Mutants of a minibinder against a selenoprotein W-related protein

The target was a selenoprotein W-related protein from Pseudomonadota.

Target sequence: MKPWHHGLPETKQFVVFPPLGQELAFKASKERIGAHLRQVFPGLEFELADTGLYEGASVMPMCGTVGGPTSRMFAPPSEFKIREIETVLEDFDFGRTGLS

Starting binder sequence: SAYYVLRYPVWKAAQAAETYEELLKASQRSYAMVSDFLANHETDDREQIIELRNDLAETIDYVKEELN

Co-folded model of the target and the binder:
């Protein structure tokens, strides 16, 4: 844990970015993706962005960029949690009909 | 939104920092990037992006105090 995260609560809110080159398929599937993420990770909240950043899906915890004395900040979850969310997104078929 | 697109590299740069000195440098670079965006782009998210820049300025001040 970084010293500037000490004493901060762990965030439950995340932004998910589509993979570059799959933005339209991701956008068309936002409801399915959101429902799946909420099912796999109950108690976490996900906002699905329209713009891709990297070849794979990207996940950003909604936490303070740094700990400041004047603002209430959240700490990021463990790297394992972030990787777990990324893995679920990598396995998701954006082009599937509603069969799952 | 432009806000999330800017916030992501800001977060990644802070995440990579292991020391207060590294965090200061990352925050200063992020401040410059966000400032440049505000100077060169029109966006619906302008107020949120200004708030991000203000948060970075507070962070820089905080980190300088810690390094002092």
């Amino acid at each position: 844990m970084k010293p500037w995260h000490h004493g901060l609560p762990e965030t439950k809110q995340f932004v998910v970015f589509p993979p570059l080159g799959q933005e339209l398929a991701f956008k068309a599937s936002k409801e399915r993706i959101g429902a799946h993420l909420r099912q796999v990770f109950p108690g976490l909240e996900f906002e699905l962005a329209d713009t891709g950043l990297y070849e794979g899906a990207s996940v950003m915890p909604m936490c303070g960029t740094v700990g400041g004395p004047t603002s209430r900040m959240f700490a990021p979850p463990s790297e394992f949690k972030i990787r777990e969310i990324e893995t679920v997104l990598e396995d998701f078929d954006f082009g599937r009909t509603g069969l799952s | 939104s432009a806000y999330y697109v800017l916030r992501y590299p800001v977060w990644k740069a802070a995440q990579a920092a292991e020391t207060y000195e590294e965090l200061l440098k990352a925050s200063q670079r992020s401040y410059a990037m966000v400032s440049d965006f505000l100077a060169n782009h029109e966006t619906d998210d302008r107020e949120q992006i200004i708030e991000l820049r203000n948060d970075l300025a507070e962070t820089i001040d905080y980190v300088k105090e810690e390094l002092n």

All structures and changes in binding described here were predicted by computation, and none was measured.

Where binder arginine 7 was changed to leucine, predicted affinity slipped. From helix 1, Arg7 had lain against target Met60 and Met62 and hydrogen bonded to the backbone of Cys63. Leu7 kept only Met60, and binder Tyr4 and Val5 lost target Met62 and Thr51, respectively. Leucine probably lacked both the reach and the polar tip this site used. The starting design remained the parent.

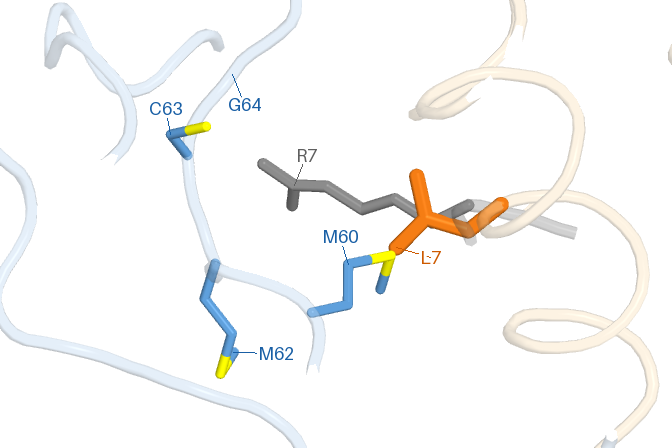
Arginine 7 to leucine near target Met60, Met62 and Cys63, with the old side chain in gray, the new one in orange and target residues in blue. These views use one predicted model apiece and draw its polar contacts as dashes; the text counts only contacts that most of the models share.

Valine 5 to phenylalanine, also in helix 1, was predicted to reduce affinity relative to the parent. Val5 had nestled against target Thr51 and Leu53, whereas Phe5 only grazed Leu53. Binder Arg7 lost target Met62 and binder Tyr8 lost target Phe17, although binder Thr59 gained a hydrogen bond to the target Val66 backbone. The ring may have been too bulky to settle here.

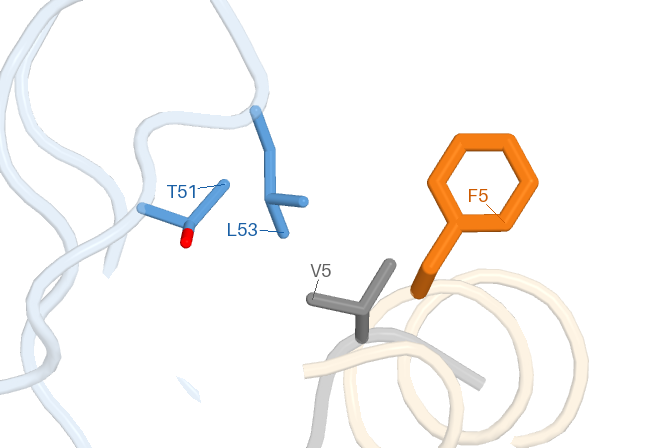
Valine 5 to phenylalanine, with target Thr51 and Leu53.

Valine 5 to isoleucine produced about the same modelled binding as the parent. Ile5 retained target Thr51 and Leu53. Isoleucine branches close to the backbone as valine does, which probably let it sit in the same way. With no clear gain, the parent kept valine.

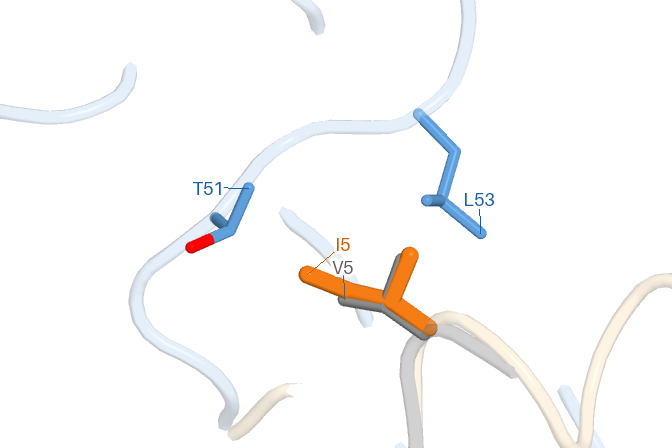
Valine 5 to isoleucine, with target Thr51 and Leu53.

With tyrosine 8 changed to phenylalanine, predicted affinity was preserved. Both rings extended from helix 1 into a largely hydrophobic patch formed by target Phe17, Leu53, Tyr54, Ser58 and Met60. Elsewhere, binder Thr59 picked up a hydrogen bond to target Thr65. The tyrosine hydroxyl appeared dispensable, but the mutation was not carried forward.

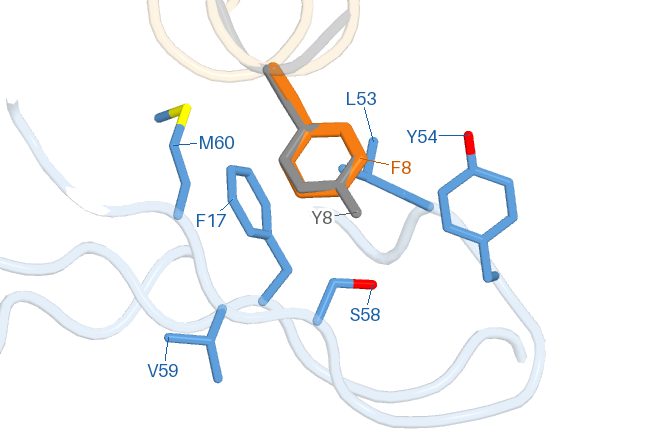
Tyrosine 8 to phenylalanine among target Phe17, Leu53, Tyr54, Ser58 and Met60.

Arginine 7 to glutamate was expected to lower affinity compared with the parent. Like leucine, Glu7 held target Met60 but lost Met62 and the hydrogen bond to the Cys63 backbone. A new hydrogen bond from binder Thr59 to target Thr65 did not compensate. Polarity alone seemed insufficient, perhaps because glutamate is shorter than arginine and, when charged, cannot donate a hydrogen bond.

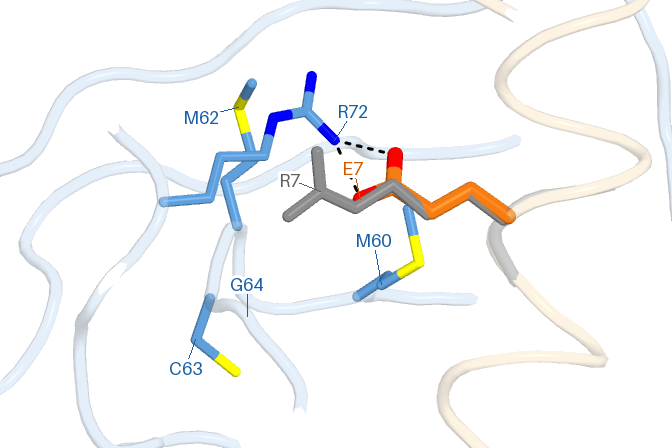
Arginine 7 to glutamate, with target Met60, Met62 and Cys63.

Tyrosine 20 to tryptophan together with glutamate 58 to glutamine gave predicted binding equivalent to the parent's. In helix 2, Trp20 rested against target Pro3 and Trp4 just as tyrosine had. In helix 3, Glu58 had only brushed target Thr70, and Gln58 made no lasting contact. The larger ring seemed tolerated but found no new partner, and neither mutation was kept.

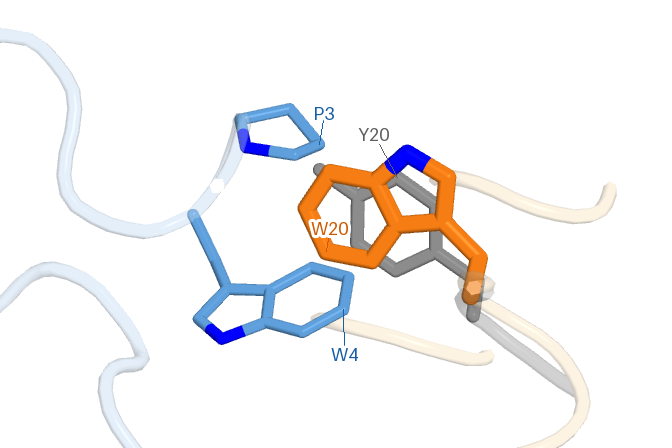
Tyrosine 20 to tryptophan beside target Pro3 and Trp4.

Where arginine 7 to isoleucine was combined with tryptophan 11 to leucine, predicted affinity fell steeply. Ile7 lost target Met60 and the Cys63 hydrogen bond and only skimmed Met62, which binder Tyr4 also lost. Trp11, a turn further along helix 1, had covered target Met60, Pro61 and Ile82, but Leu11 reached only Met60. Shrinking both side chains probably left this hydrophobic surface poorly covered, though their shares of the loss could not be separated.

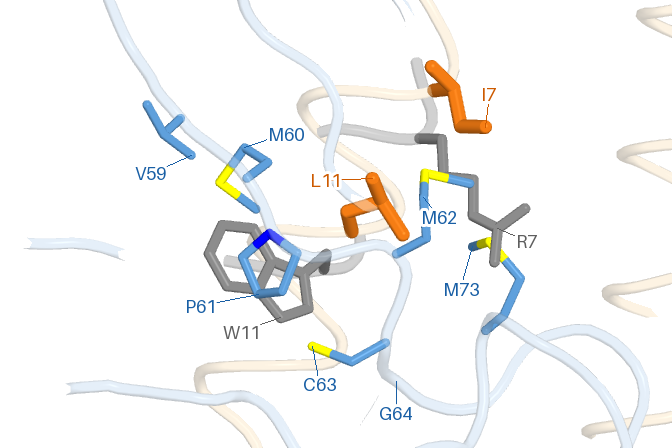
Arginine 7 to isoleucine and tryptophan 11 to leucine, with target Met60, Pro61, Met62 and Cys63.

Tyrosine 8 to isoleucine was predicted to weaken binding relative to the parent. Ile8 kept target Phe17 and Leu53 but gave up Tyr54, Ser58 and Met60, and the binder settled in a different position. Its Lys12 hydrogen bonded to target Tyr54 and its Asp55 met target Gly68, while its Tyr4 and Val5 lost packing. A short, branched side chain apparently could not span the patch as a flat ring did.

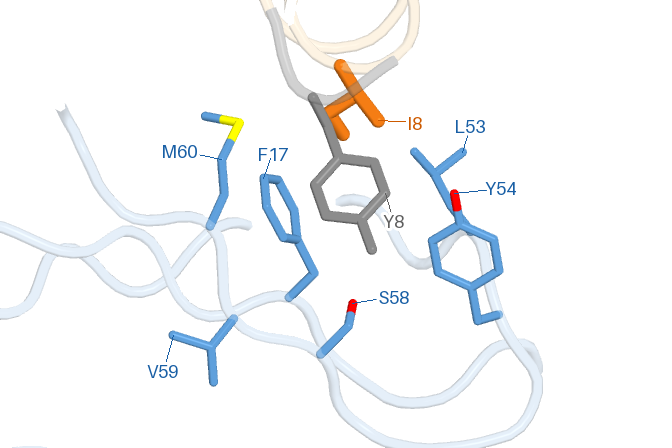
Tyrosine 8 to isoleucine among target Phe17, Leu53, Tyr54, Ser58 and Met60.

Tyrosine 8 to tryptophan with tryptophan 11 to isoleucine produced looser modelled binding than the parent. Trp8 hydrogen bonded to target Tyr54 and lay along Val59, Met60 and Pro61, leaving Phe17, Leu53 and Ser58. Ile11 traded the old tryptophan site for target Cys63 and Thr65. Binder Gln15 gained target Pro76, but binder Val5 and Arg7 lost target Thr51 and Met60, respectively. The rearranged packing seemed a poorer fit, and neither mutation could be blamed alone.

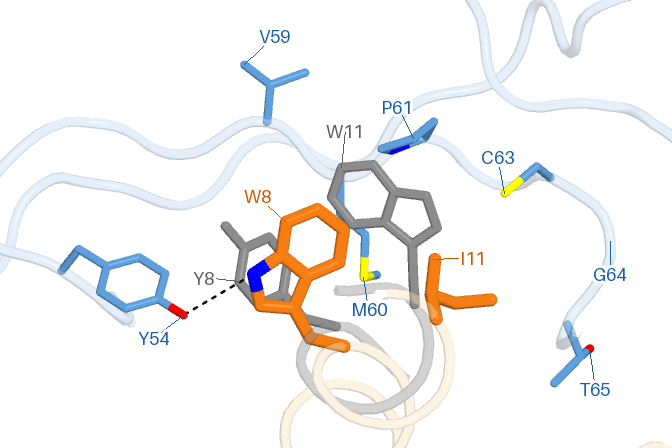
Tyrosine 8 to tryptophan and tryptophan 11 to isoleucine, with target Tyr54, Val59, Met60, Pro61, Cys63 and Thr65.

When tyrosine 4 was changed to leucine, predicted affinity climbed. Near the start of helix 1, Tyr4 had touched target Val15, Phe17, Glu47 and Met62 and hydrogen bonded to Glu47. Leu4 kept only the strand residues Val15 and Phe17, so the contacts alone did not explain the gain. Leucine may have fitted that nonpolar surface more comfortably, and it generally favors helices. This mutant became the parent.

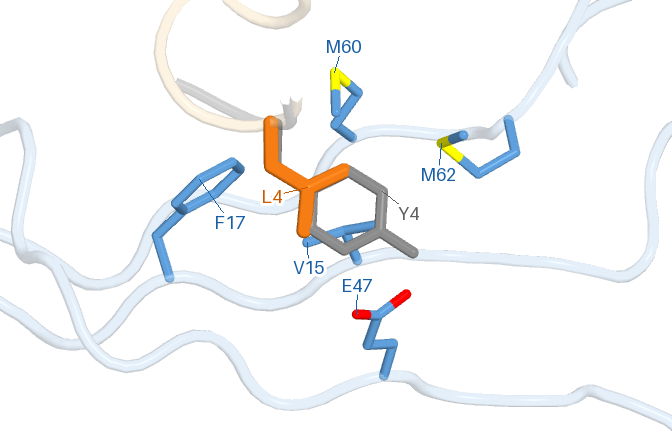
Tyrosine 4 to leucine, with target Val15, Phe17, Glu47 and Met62.

Aspartate 55 to glutamate, in helix 3, was predicted to preserve the affinity of the new parent. Asp55 had hovered at the edge of target Val66, Gly67, Gly68 and Ser71, and Glu55 made similarly faint contact with Gly64 and Thr65. Binder Thr59 gained a hydrogen bond to target Thr65. Either acid seemed acceptable beside this loop, and aspartate stayed.

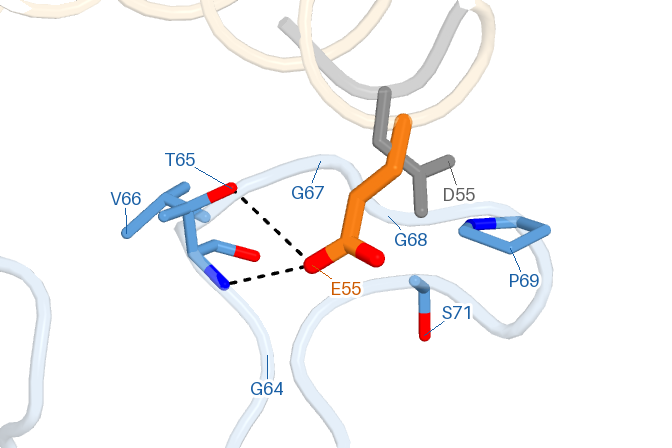
Aspartate 55 to glutamate beside target Gly64 through Pro69 and Ser71.

Aspartate 55 to leucine produced weaker computed binding than the parent. Leu55 lost even the light contacts that aspartate had made with the target loop. Such marginal contacts explained little, but since glutamate had been tolerated, the negative charge may have mattered.

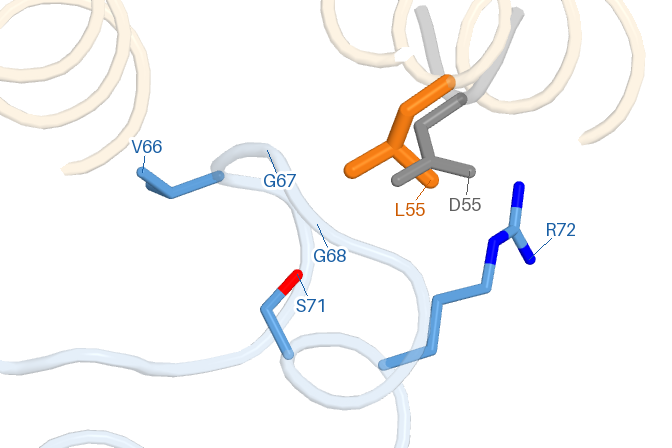
Aspartate 55 to leucine near target Val66, Gly67, Gly68 and Ser71.

Where aspartate 55 was changed to serine, predicted affinity dropped sharply. Ser55 only grazed target Thr65, and the larger changes were distant. Binder Gln15 and Ala17 lost their backbone hydrogen bonds to target Lys2, and binder Val5 lost target Thr51. Instead, binder Ala17 and Glu18 hydrogen bonded to target Trp4, and binder Thr19 met target Met1. A small polar residue evidently did not replace the acid, though why the target's N-terminus rearranged was unclear.

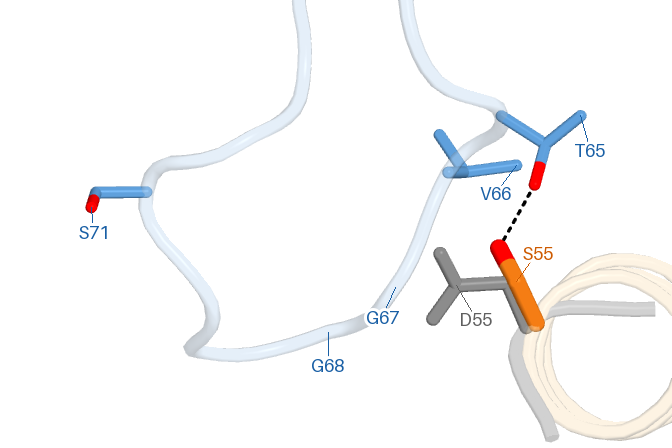
Aspartate 55 to serine near target Thr65, Val66, Gly67, Gly68 and Ser71.

Tyrosine 8 to arginine was predicted to reduce affinity greatly compared with the parent. Arg8 still reached target Phe17, Leu53, Tyr54 and Met60 but lost Ser58, and binder Trp11 came away from target Ile82. Since most contacts survived, the likelier cost was placing a charge in a hydrophobic patch with no acid to pair with.

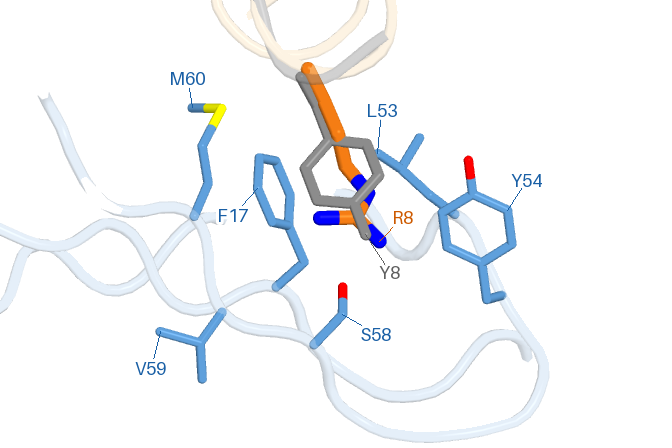
Tyrosine 8 to arginine among target Phe17, Leu53, Tyr54, Ser58 and Met60.

Leucine 56 to alanine, in helix 3, gave modelled binding on a par with the parent. Neither residue touched the target consistently, which probably explained why trimming the side chain mattered so little. The parent kept leucine.

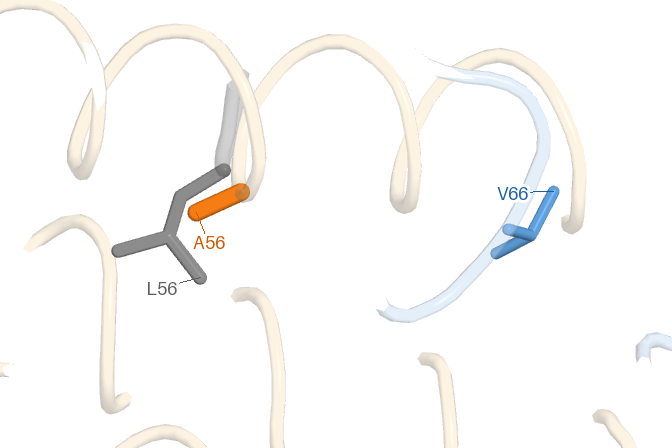
Leucine 56 to alanine, with target Val66.

With proline 9 changed to phenylalanine and glutamine 15 to arginine, predicted affinity rose. Pro9 had made no lasting target contact, whereas Phe9 leaned against target Leu53. Replacing a proline may also have steadied helix 1. At the end of that helix, Arg15 kept the backbone hydrogen bond to target Lys2 and added a salt bridge to Glu79. Either mutation or both could have supplied the gain, and both joined Leu4 in the new parent.

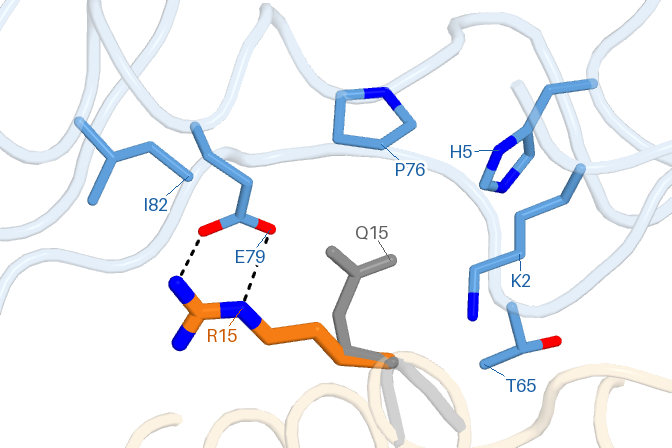
Glutamine 15 to arginine, with target Lys2, Pro76, Glu79 and Ile82.

Arginine 15 to phenylalanine was expected to reduce affinity relative to this parent. The backbone hydrogen bond to target Lys2 survived, but a ring resting against Glu79 replaced the salt bridge. This suggested that the target's acid was better served by an opposite charge than by nonpolar contact, and arginine was retained.

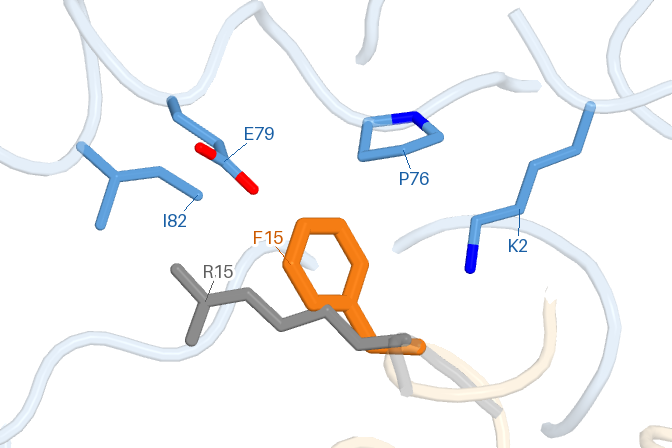
Arginine 15 to phenylalanine, with target Lys2 and Glu79.

Tyrosine 20 to phenylalanine with histidine 41 to tyrosine produced looser predicted binding than the parent. Phe20 still lay against target Pro3 and Trp4, and loop position 41 stayed off the target with either side chain. The binder nevertheless moved, bringing its Asp55 to target Met73 and its Thr59 to target Phe74. The local contacts did not account for the loss or show which mutation caused it.

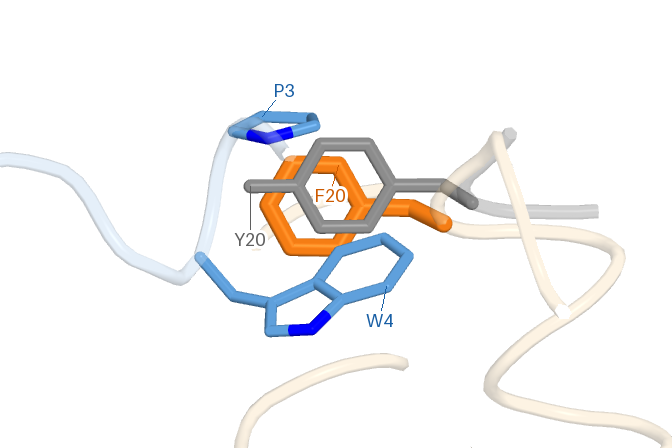
Tyrosine 20 to phenylalanine beside target Pro3 and Trp4.

Where phenylalanine 9 and aspartate 55 were both changed to tyrosine, predicted affinity declined. Tyr9 only brushed target Leu53 and Tyr54, giving up phenylalanine's firmer contact with Leu53. Tyr55 lay against target Gly67 and Gly68, where aspartate in this parent had just skirted Thr65 and Ser71. The result fitted the earlier preference for an acid at 55, but poorer packing at 9 could also have explained it. Neither mutation was kept.

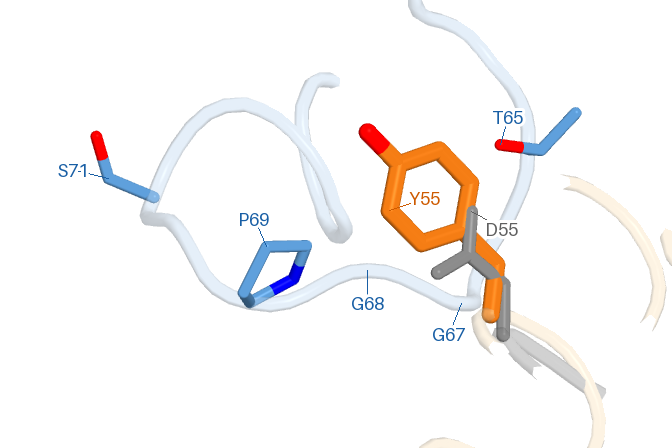
Aspartate 55 to tyrosine near target Thr65, Gly67, Gly68 and Ser71.

The best design overall carried tyrosine 4 to leucine, proline 9 to phenylalanine and glutamine 15 to arginine. It was predicted to bind far better than the starting design, and its interface was modelled with confidence.

Final binder sequence: SAYLVLRYFVWKAARAAETYEELLKASQRSYAMVSDFLANHETDDREQIIELRNDLAETIDYVKEELN

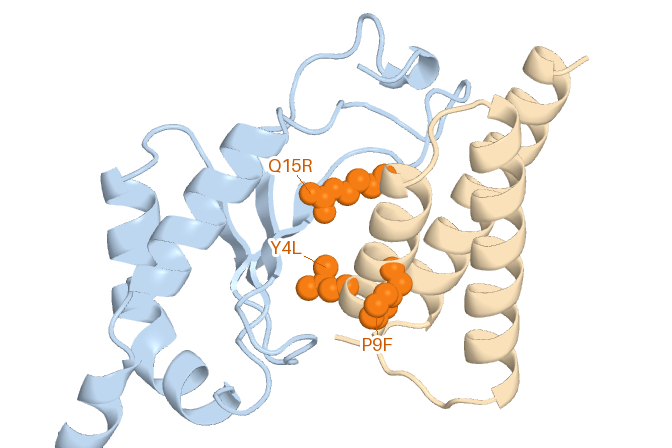
The whole final complex, with the target in pale blue, the binder in pale orange and the side chains that differ from the start as orange spheres.

Taken together, the predictions favored a binder whose helix 1 laid well-fitted hydrophobic side chains across the target's strands and adjoining loops. They preferred leucine to tyrosine at position 4, against target Val15 and Phe17, and valine or isoleucine at 5, against Thr51 and Leu53. Position 8 suited tyrosine or phenylalanine, spanning target Phe17, Leu53, Tyr54, Ser58 and Met60. Phenylalanine at 9 beside target Leu53 and tryptophan at 11 over Met60, Pro61 and Ile82 belonged to the best design, though neither position was varied alone.

Around that core, the predictions favored arginine at 7, reaching across target Met60 and Met62 to the Cys63 backbone, and arginine at 15, paired with target Glu79. An acid was preferred at 55 despite its faint contacts. Binder Ala17, Tyr20 and Leu23 held the target's N-terminal Lys2, Pro3 and Trp4, while binder Val10 and Thr59 met target Thr65 and Val66. The models argued against a bulky ring at 5, shorter replacements for the arginine at 7, a branched or charged side chain at 8, a nonpolar ring at 15 and an uncharged residue at 55.